Mutating a minibinder against holo-[acyl-carrier-protein] synthase

The target, holo-[acyl-carrier-protein] synthase from unclassified Gammaproteobacteria (possibly one domain of it): MVIKGVGIDLVENKRIKRLYDTYGLKFASKILGTAELNEFNKSNDKIGYLSKRFASKEALSKAIGIGLYREGLSPKLIEITHNDNGKPYFKENAILKNVMKKYLVNSFSLSISDTSDYSTAVVISE

The starting design, a 72-residue minibinder: SDEVDPDSESYQLLREFLSLVLPDRFYRYAFEGDRDALSDSEREQLEGFLDSFNDEDSRFYLDEDGNLRQSQ

The predicted pose of the binder on its target:
């Protein structure tokens, strides 16, 4: 019932594109976990996929109140998946569950939106 | 001499990568001389990040004083 935090992030897609065009999977693998990389490889919109996932994981770290690369919160270790209706959510693996316990977070809500130029995500921690 | 070339495309792309993907404290350490911005374990994370970009034509690393260097 009690909101612990709110995180928002906005990503300019062309910055992701420049890095992906140069570094390819070296860049993508810093953002995406194994299951996400499999989806990414099949995606028709690789830049949009990367941008939205990165914005979502940044928003998560902000909603918890600790920066990425602390407490095991590297982007590739935070995986996002979808339910049957296409709603995105964070997969609660052991790493995320440990952080949730330490920071007294019971759940996350995730919403993602984008245009051709920008990707954004909002995360509410409870 | 393993001085970085700040005008090179590889250096500029590294700066953009670090500024986008890593929290600001990593950028301050690598590019602004803020040696207290990172813990020892975070310095090791930065070194691992640099290794993931390196290839046979360009290698970025941190010297013993924490300065960003580039070698072939």
């Amino acid at each position: 019932m009690v909101i612990k935090g709110v995180g928002i992030d906005l990503v300019e897609n062309k910055r992701i594109k420049r890095l992906y065009d140069t570094y390819g999977l070296k860049f993508a693998s810093k953002i995406l976990g194994t299951a996400e990389l499999n989806e990414f490889n099949k995606s028709n919109d690789k830049i949009g996929y990367l941008s939205k996932r990165f914005a979502s994981k940044e928003a998560l770290s902000k909603a918890i109140g600790i920066g990425l690369y602390r407490e095991g919160l590297s982007p590739k270790l935070i995986e996002i998946t979808h339910n049957d209706n296409g709603k995105p959510y964070f997969k609660e693996n052991a790493i995320l569950k440990n952080v949730m316990k330490k920071y007294l977070v019971n759940s996350f809500s995730l919403s993602i939106s984008d245009t051709s130029d920008y990707s954004t995500a909002v995360v509410i921690s409870e | 001499s393993d001085e970085v070339d700040p005008d090179s495309e590889s250096y500029q792309l590294l700066r953009e990568f670090l500024s986008l993907v890593l929290p600001d404290r990593f950028y301050r350490y690598a590019f602004e001389g803020d040696r207290d911005a990172l813990s020892d374990s975070e310095r090791e994370q930065l070194e691992g990040f640099l290794d993931s970009f390196n290839d046979e034509d360009s290698r970025f690393y941190l010297d013993e004083d924490g300065n960003l260097r580039q070698s072939q």

The site on the target combined helical hydrophobic residues, including I16, L19, Y23 and F27, with basic R15, R18, K26 and K30 and a loop carrying L68, Y69 and R70. At the start, the binder's first helix lay against the hydrophobic patch, while its second and third helices reached the loop. All structures and binding effects described here were predicted by computation, and none was measured.

1. G48A added a methyl group to a glycine in the binder's third helix that had no steady contact with the target. The modelled interface was essentially unchanged. Alanine found no partner either, which probably explained the indifference, and G48 stayed.

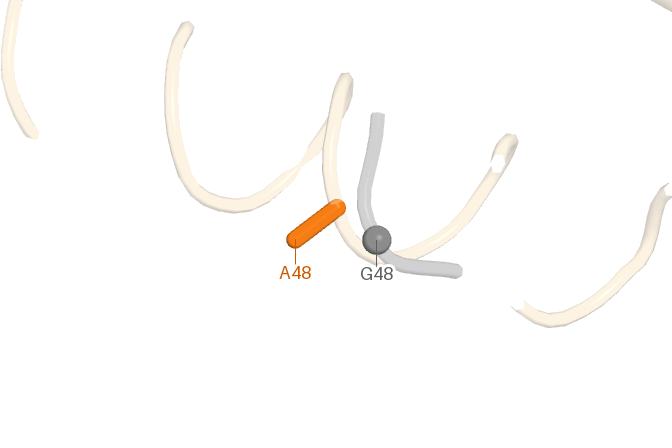
G48A is shown with the old residue in gray and the new in orange, with no target residue (blue in other close-ups) near enough to draw. In every panel, a dashed line is a polar contact in that particular model; the text follows the consensus of the predictions, so the two can differ.

2. V21L lengthened a side chain in the first helix that rested on target F27. The mutant was predicted to bind better and became the working design. Leucine kept that contact and also reached target K30, I31 and F54, so it may have fitted the hydrophobic surface more closely in this particular pose.

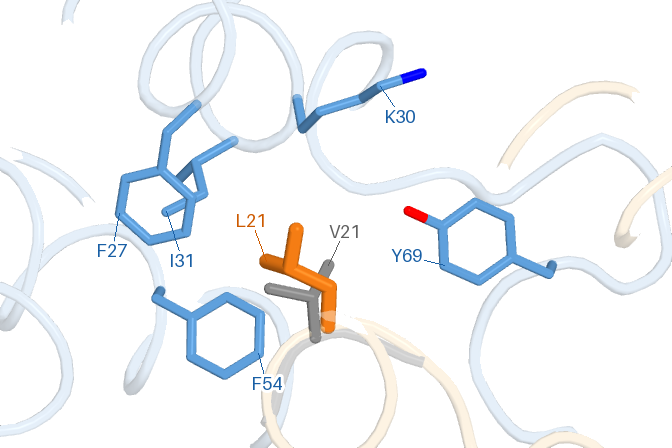
V21L is shown with target F27, K30, I31, F54 and Y69.

3. L21M replaced that leucine, seated against target F27, K30, I31 and F54, with an unbranched side chain. Predicted binding held level, and leucine was retained. Methionine touched the same residues, apparently serving as an equivalent, while binder L13 picked up target R18.

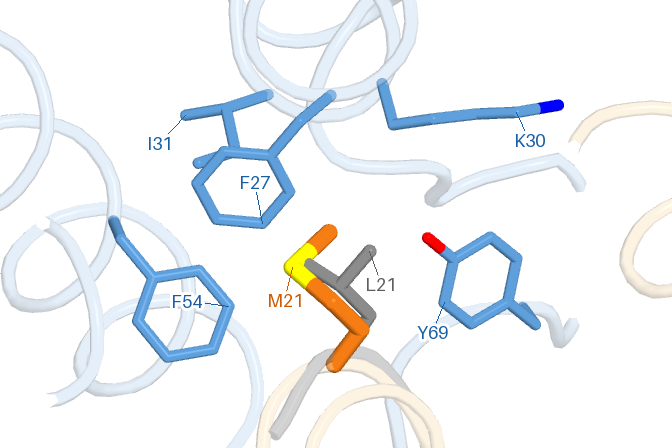
L21M appears among target F27, K30, I31, F54 and Y69.

4. D55E extended an acidic binder loop residue that only grazed target K26. The modelled interface neither improved nor deteriorated, so D55 remained. Glutamate formed a salt bridge with K26, but the cost of shedding water and ordering flexible side chains may have offset the attraction.

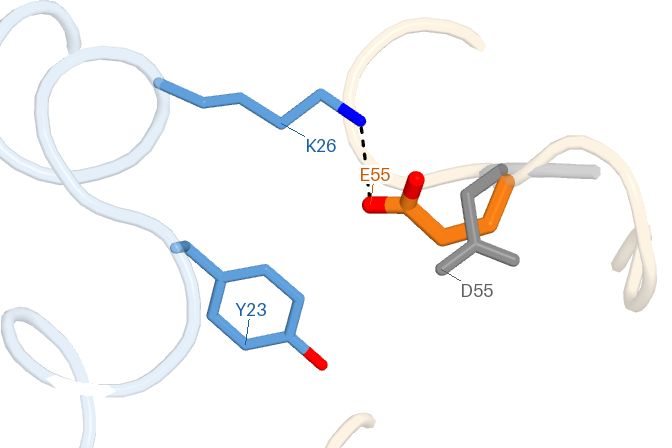
D55E is drawn beside target Y23 and K26.

5. D55K reversed the charge of the same aspartate at the fringe of target K26. Predicted binding was about the same, and the mutation was set aside. Lysine leaned on target Y23, and binder L13 met target R18. With either charge tolerated, position 55 seemed to contribute little.

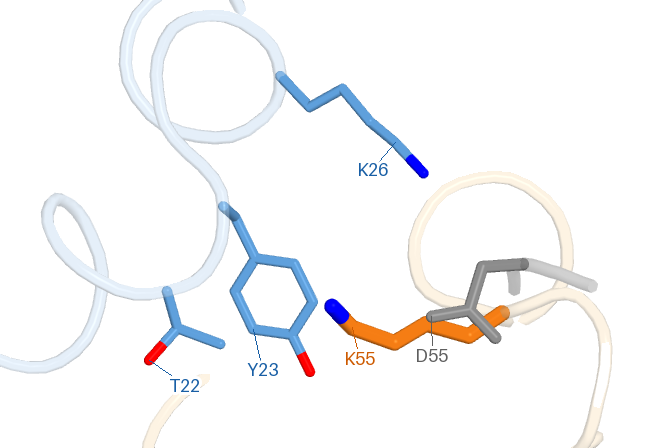
D55K is shown with target T22, Y23 and K26.

6. R25K altered an arginine in the second helix that lay against target R70, positive charge beside positive charge. The modelled interface improved greatly, and this mutant became the working design. Lysine made no steady target contact. Hydrogen bonds appeared from binder E16 to target Y23, from the binder S19 backbone to target R15, and from binder Q45 to the target L68 backbone. Since lysine is also positive, the likely benefit was moving the charge away from R70 and letting the binder settle differently.

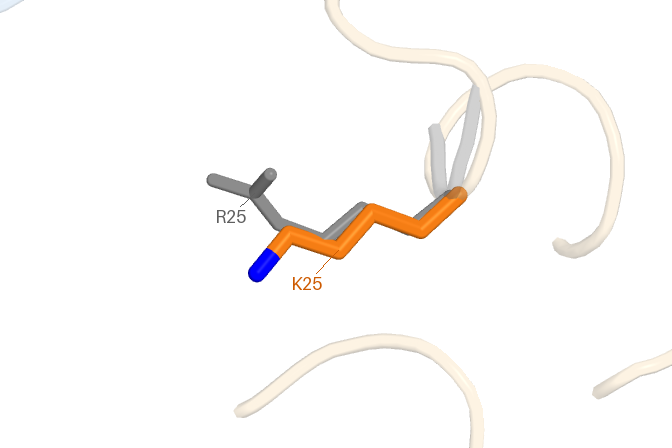
R25K is shown with the old binder laid onto the new pose and no target residue near enough to draw.

7. Y27T removed an aromatic ring from the binder's second helix, where it had no lasting target contact. The prediction hardly moved, and tyrosine stayed. Threonine was equally uninvolved. Elsewhere, binder L22 gained target Y69 while binder S19 and L20 lost target R15, shifts that may have balanced out.

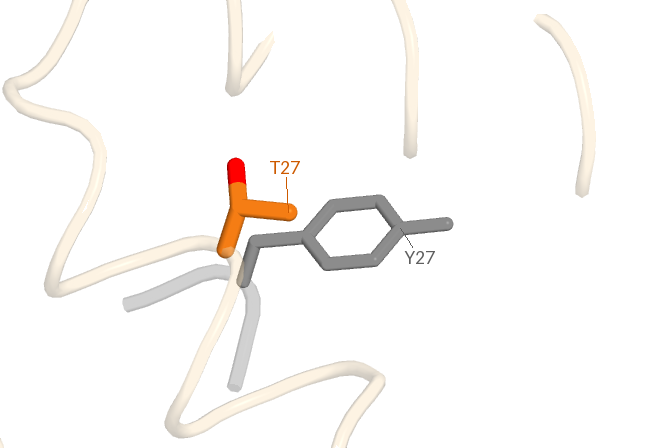
Y27T appears with no target residue close enough to draw.

8. L22Q put a polar amide in place of a binder loop leucine that brushed target Y69. This mutant was predicted to bind worse and was dropped. Glutamine only skimmed target L10, and binder Q45 lost a hydrogen bond to target R70. Leucine may have helped position the binder against the target loop despite its light contact.

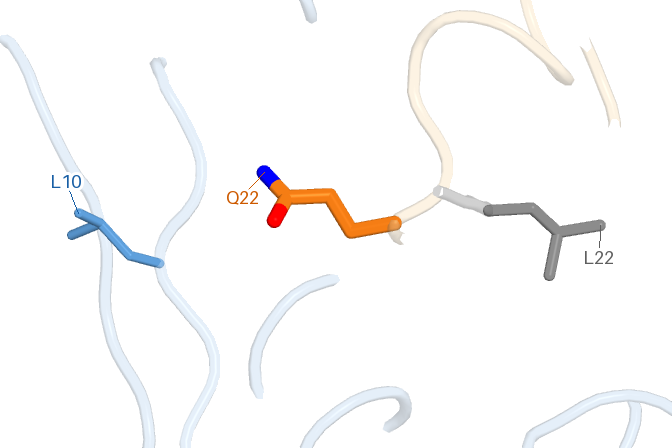
L22Q is shown near target L10, with the old binder laid onto the new pose.

9. L13N introduced a polar side chain where the first helix nestled against target Y23, K26 and F27. The modelled interface deteriorated sharply, so L13 was kept. Asparagine touched and hydrogen-bonded to Y23 but gave up K26 and F27, and the contacts of binder E9, F17, L20 and L22 shifted. The hydrogen bond probably could not repay the lost hydrophobic packing.

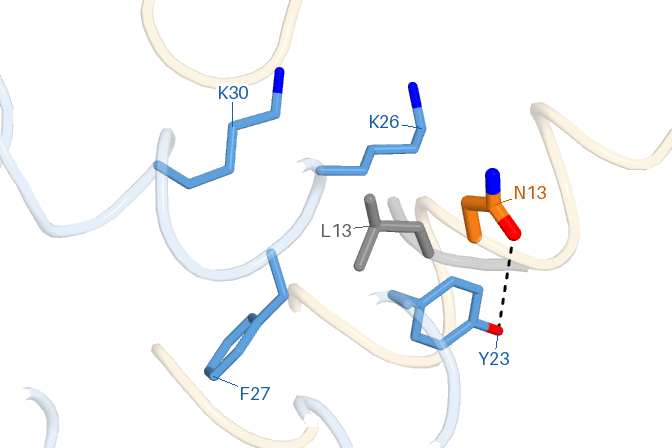
L13N is drawn with target Y23, K26, F27 and K30.

10. E42D shortened an acid in the third helix that by then made only glancing contact with target R70. Predicted binding improved, and the mutation joined the working design. Aspartate formed a salt bridge with R70, and the binder S41 backbone also hydrogen-bonded to it, although binder S19 lost its backbone bond to target R15. The shorter side chain probably placed its charge more suitably.

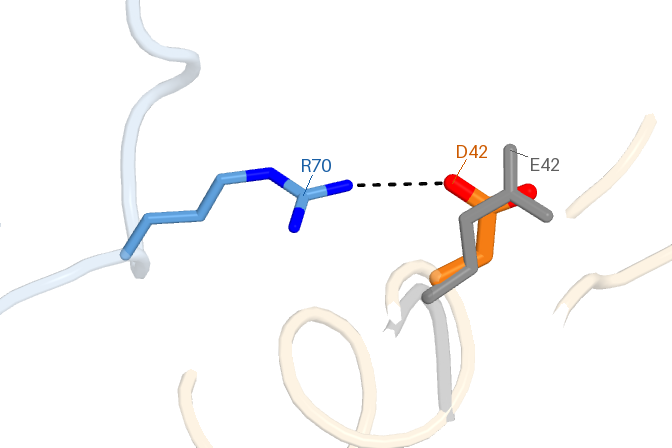
E42D is shown beside target R70.

11. F53D exchanged a ring for an acid at a third-helix position that lay against target K30 and made a backbone hydrogen bond to it. The modelled interface deteriorated, and F53 stayed. Aspartate preserved both contacts and added a salt bridge, but binder D55 lost its own bridge to K30, and binder E16 stopped packing against target Y23. The mutant seemingly gave up a hydrophobic ring just to trade one bridge for another.

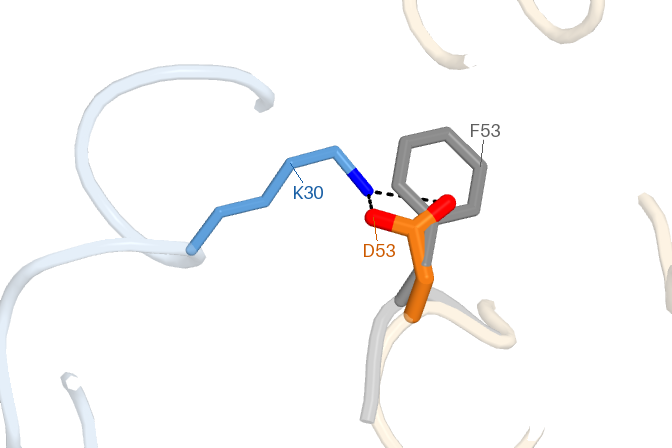
F53D appears next to target K30.

12. L21A trimmed the binder leucine, which now touched target F54 and Y69, to a methyl group. The mutant was predicted to bind better and became the working design. Alanine kept F54, while neighboring binder L22 settled onto Y69. Leucine's contacts had changed since it outperformed valine, so the preferred size probably depended on the pose, and a small residue may now have allowed a closer fit.

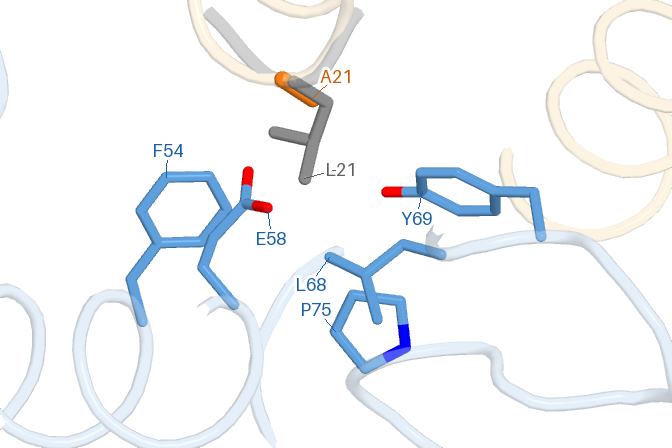
L21A is shown with target F54, E58, L68, Y69 and P75.

13. F49Y added a hydroxyl to the third-helix ring resting on target Y69. No real change in predicted binding followed, and phenylalanine remained. Tyrosine held the same contact, and binder F17 gained target F54. A ring of similar size was apparently enough.

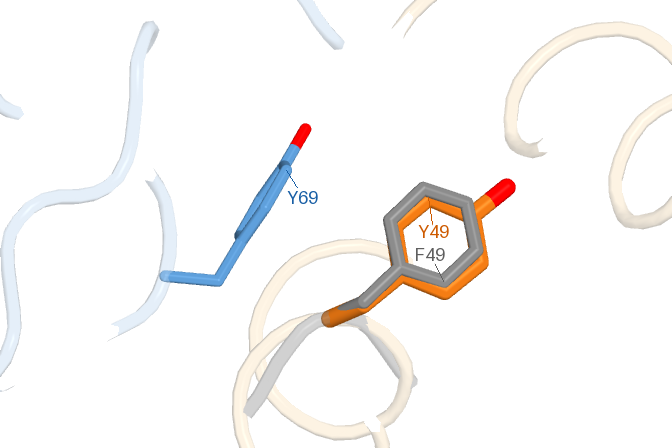
F49Y is drawn beside target Y69.

14. F49W replaced the same phenylalanine against target Y69 with a larger, fused ring. The mutant was predicted to bind far worse and was discarded. Tryptophan still touched Y69, but binder L22 lost that residue, binder D42 lost its bridge to target R70, and binder Q45 lost its bond to the target L68 backbone. The bulk probably pushed the binder off this loop, outweighing new contacts made by binder L13, F17 and S19.

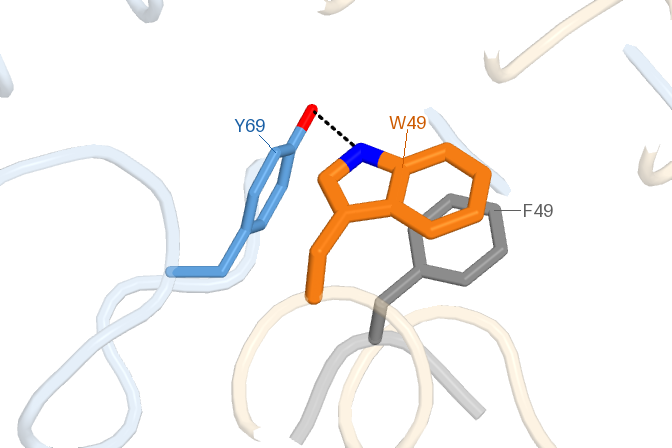
F49W is shown with target Y69.

15. D57N neutralized a binder loop aspartate that formed a salt bridge with target K26. The modelled interface fared about the same, and D57 stayed. Asparagine had no steady target contact, while binder A21 gained target Y69. The bridge was probably worth little.

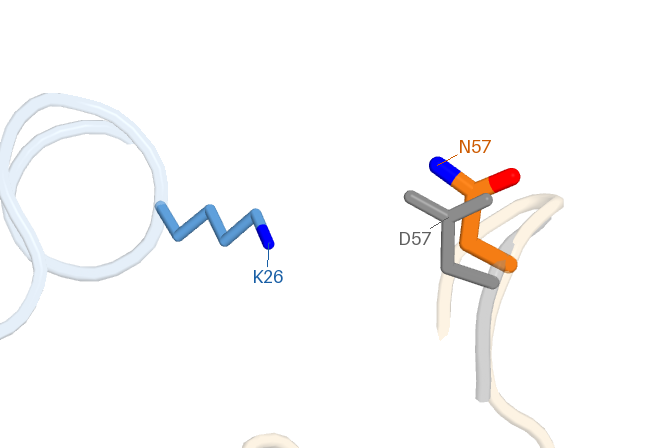
D57N appears with target K26.

16. S41E placed an acid where a third-helix serine hydrogen-bonded to target R70 through both backbone and side chain. Predicted binding stayed level, so serine was retained. Glutamate kept only the backbone bond and formed no salt bridge, suggesting that the side chain mattered little here.

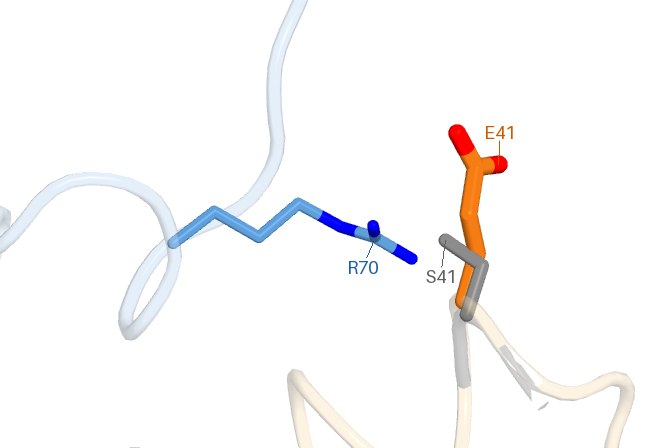
S41E is drawn beside target R70.

The best design overall was mutant 12, which carried V21A+R25K+E42D relative to the start. It was predicted to bind far better than the starting design, with a confidently modelled interface.

Its sequence: SDEVDPDSESYQLLREFLSLALPDKFYRYAFEGDRDALSDSDREQLEGFLDSFNDEDSRFYLDEDGNLRQSQ

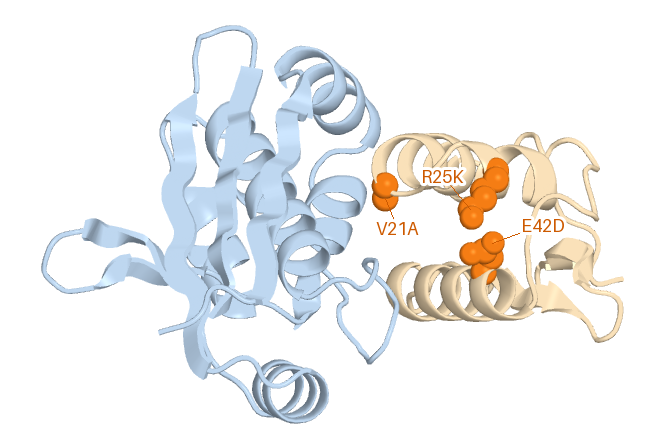
The final complex is shown with the target in pale blue, the binder in pale orange and side chains that differ from the start as orange spheres.

Against the target's helical patch, the predictions favored a hydrophobic face built from binder L13, F17 and L20, with alanine preferred to leucine at position 21 in the final pose. At target Y69, they favored a nonpolar residue at binder position 22 and a single aromatic ring at 49. Target R70 was best served by a short acid at binder position 42, accompanied by hydrogen bonds from Q45 and the backbone at 41, and by lysine in place of arginine at 25.

The predictions disfavored polar amides at binder positions 13 and 22, tryptophan at 49, aspartate at 53, and a positive charge crowding target R70. Salt bridges to target K26 made little predicted difference, and a charge pair appeared useful only when the surrounding interface also fitted.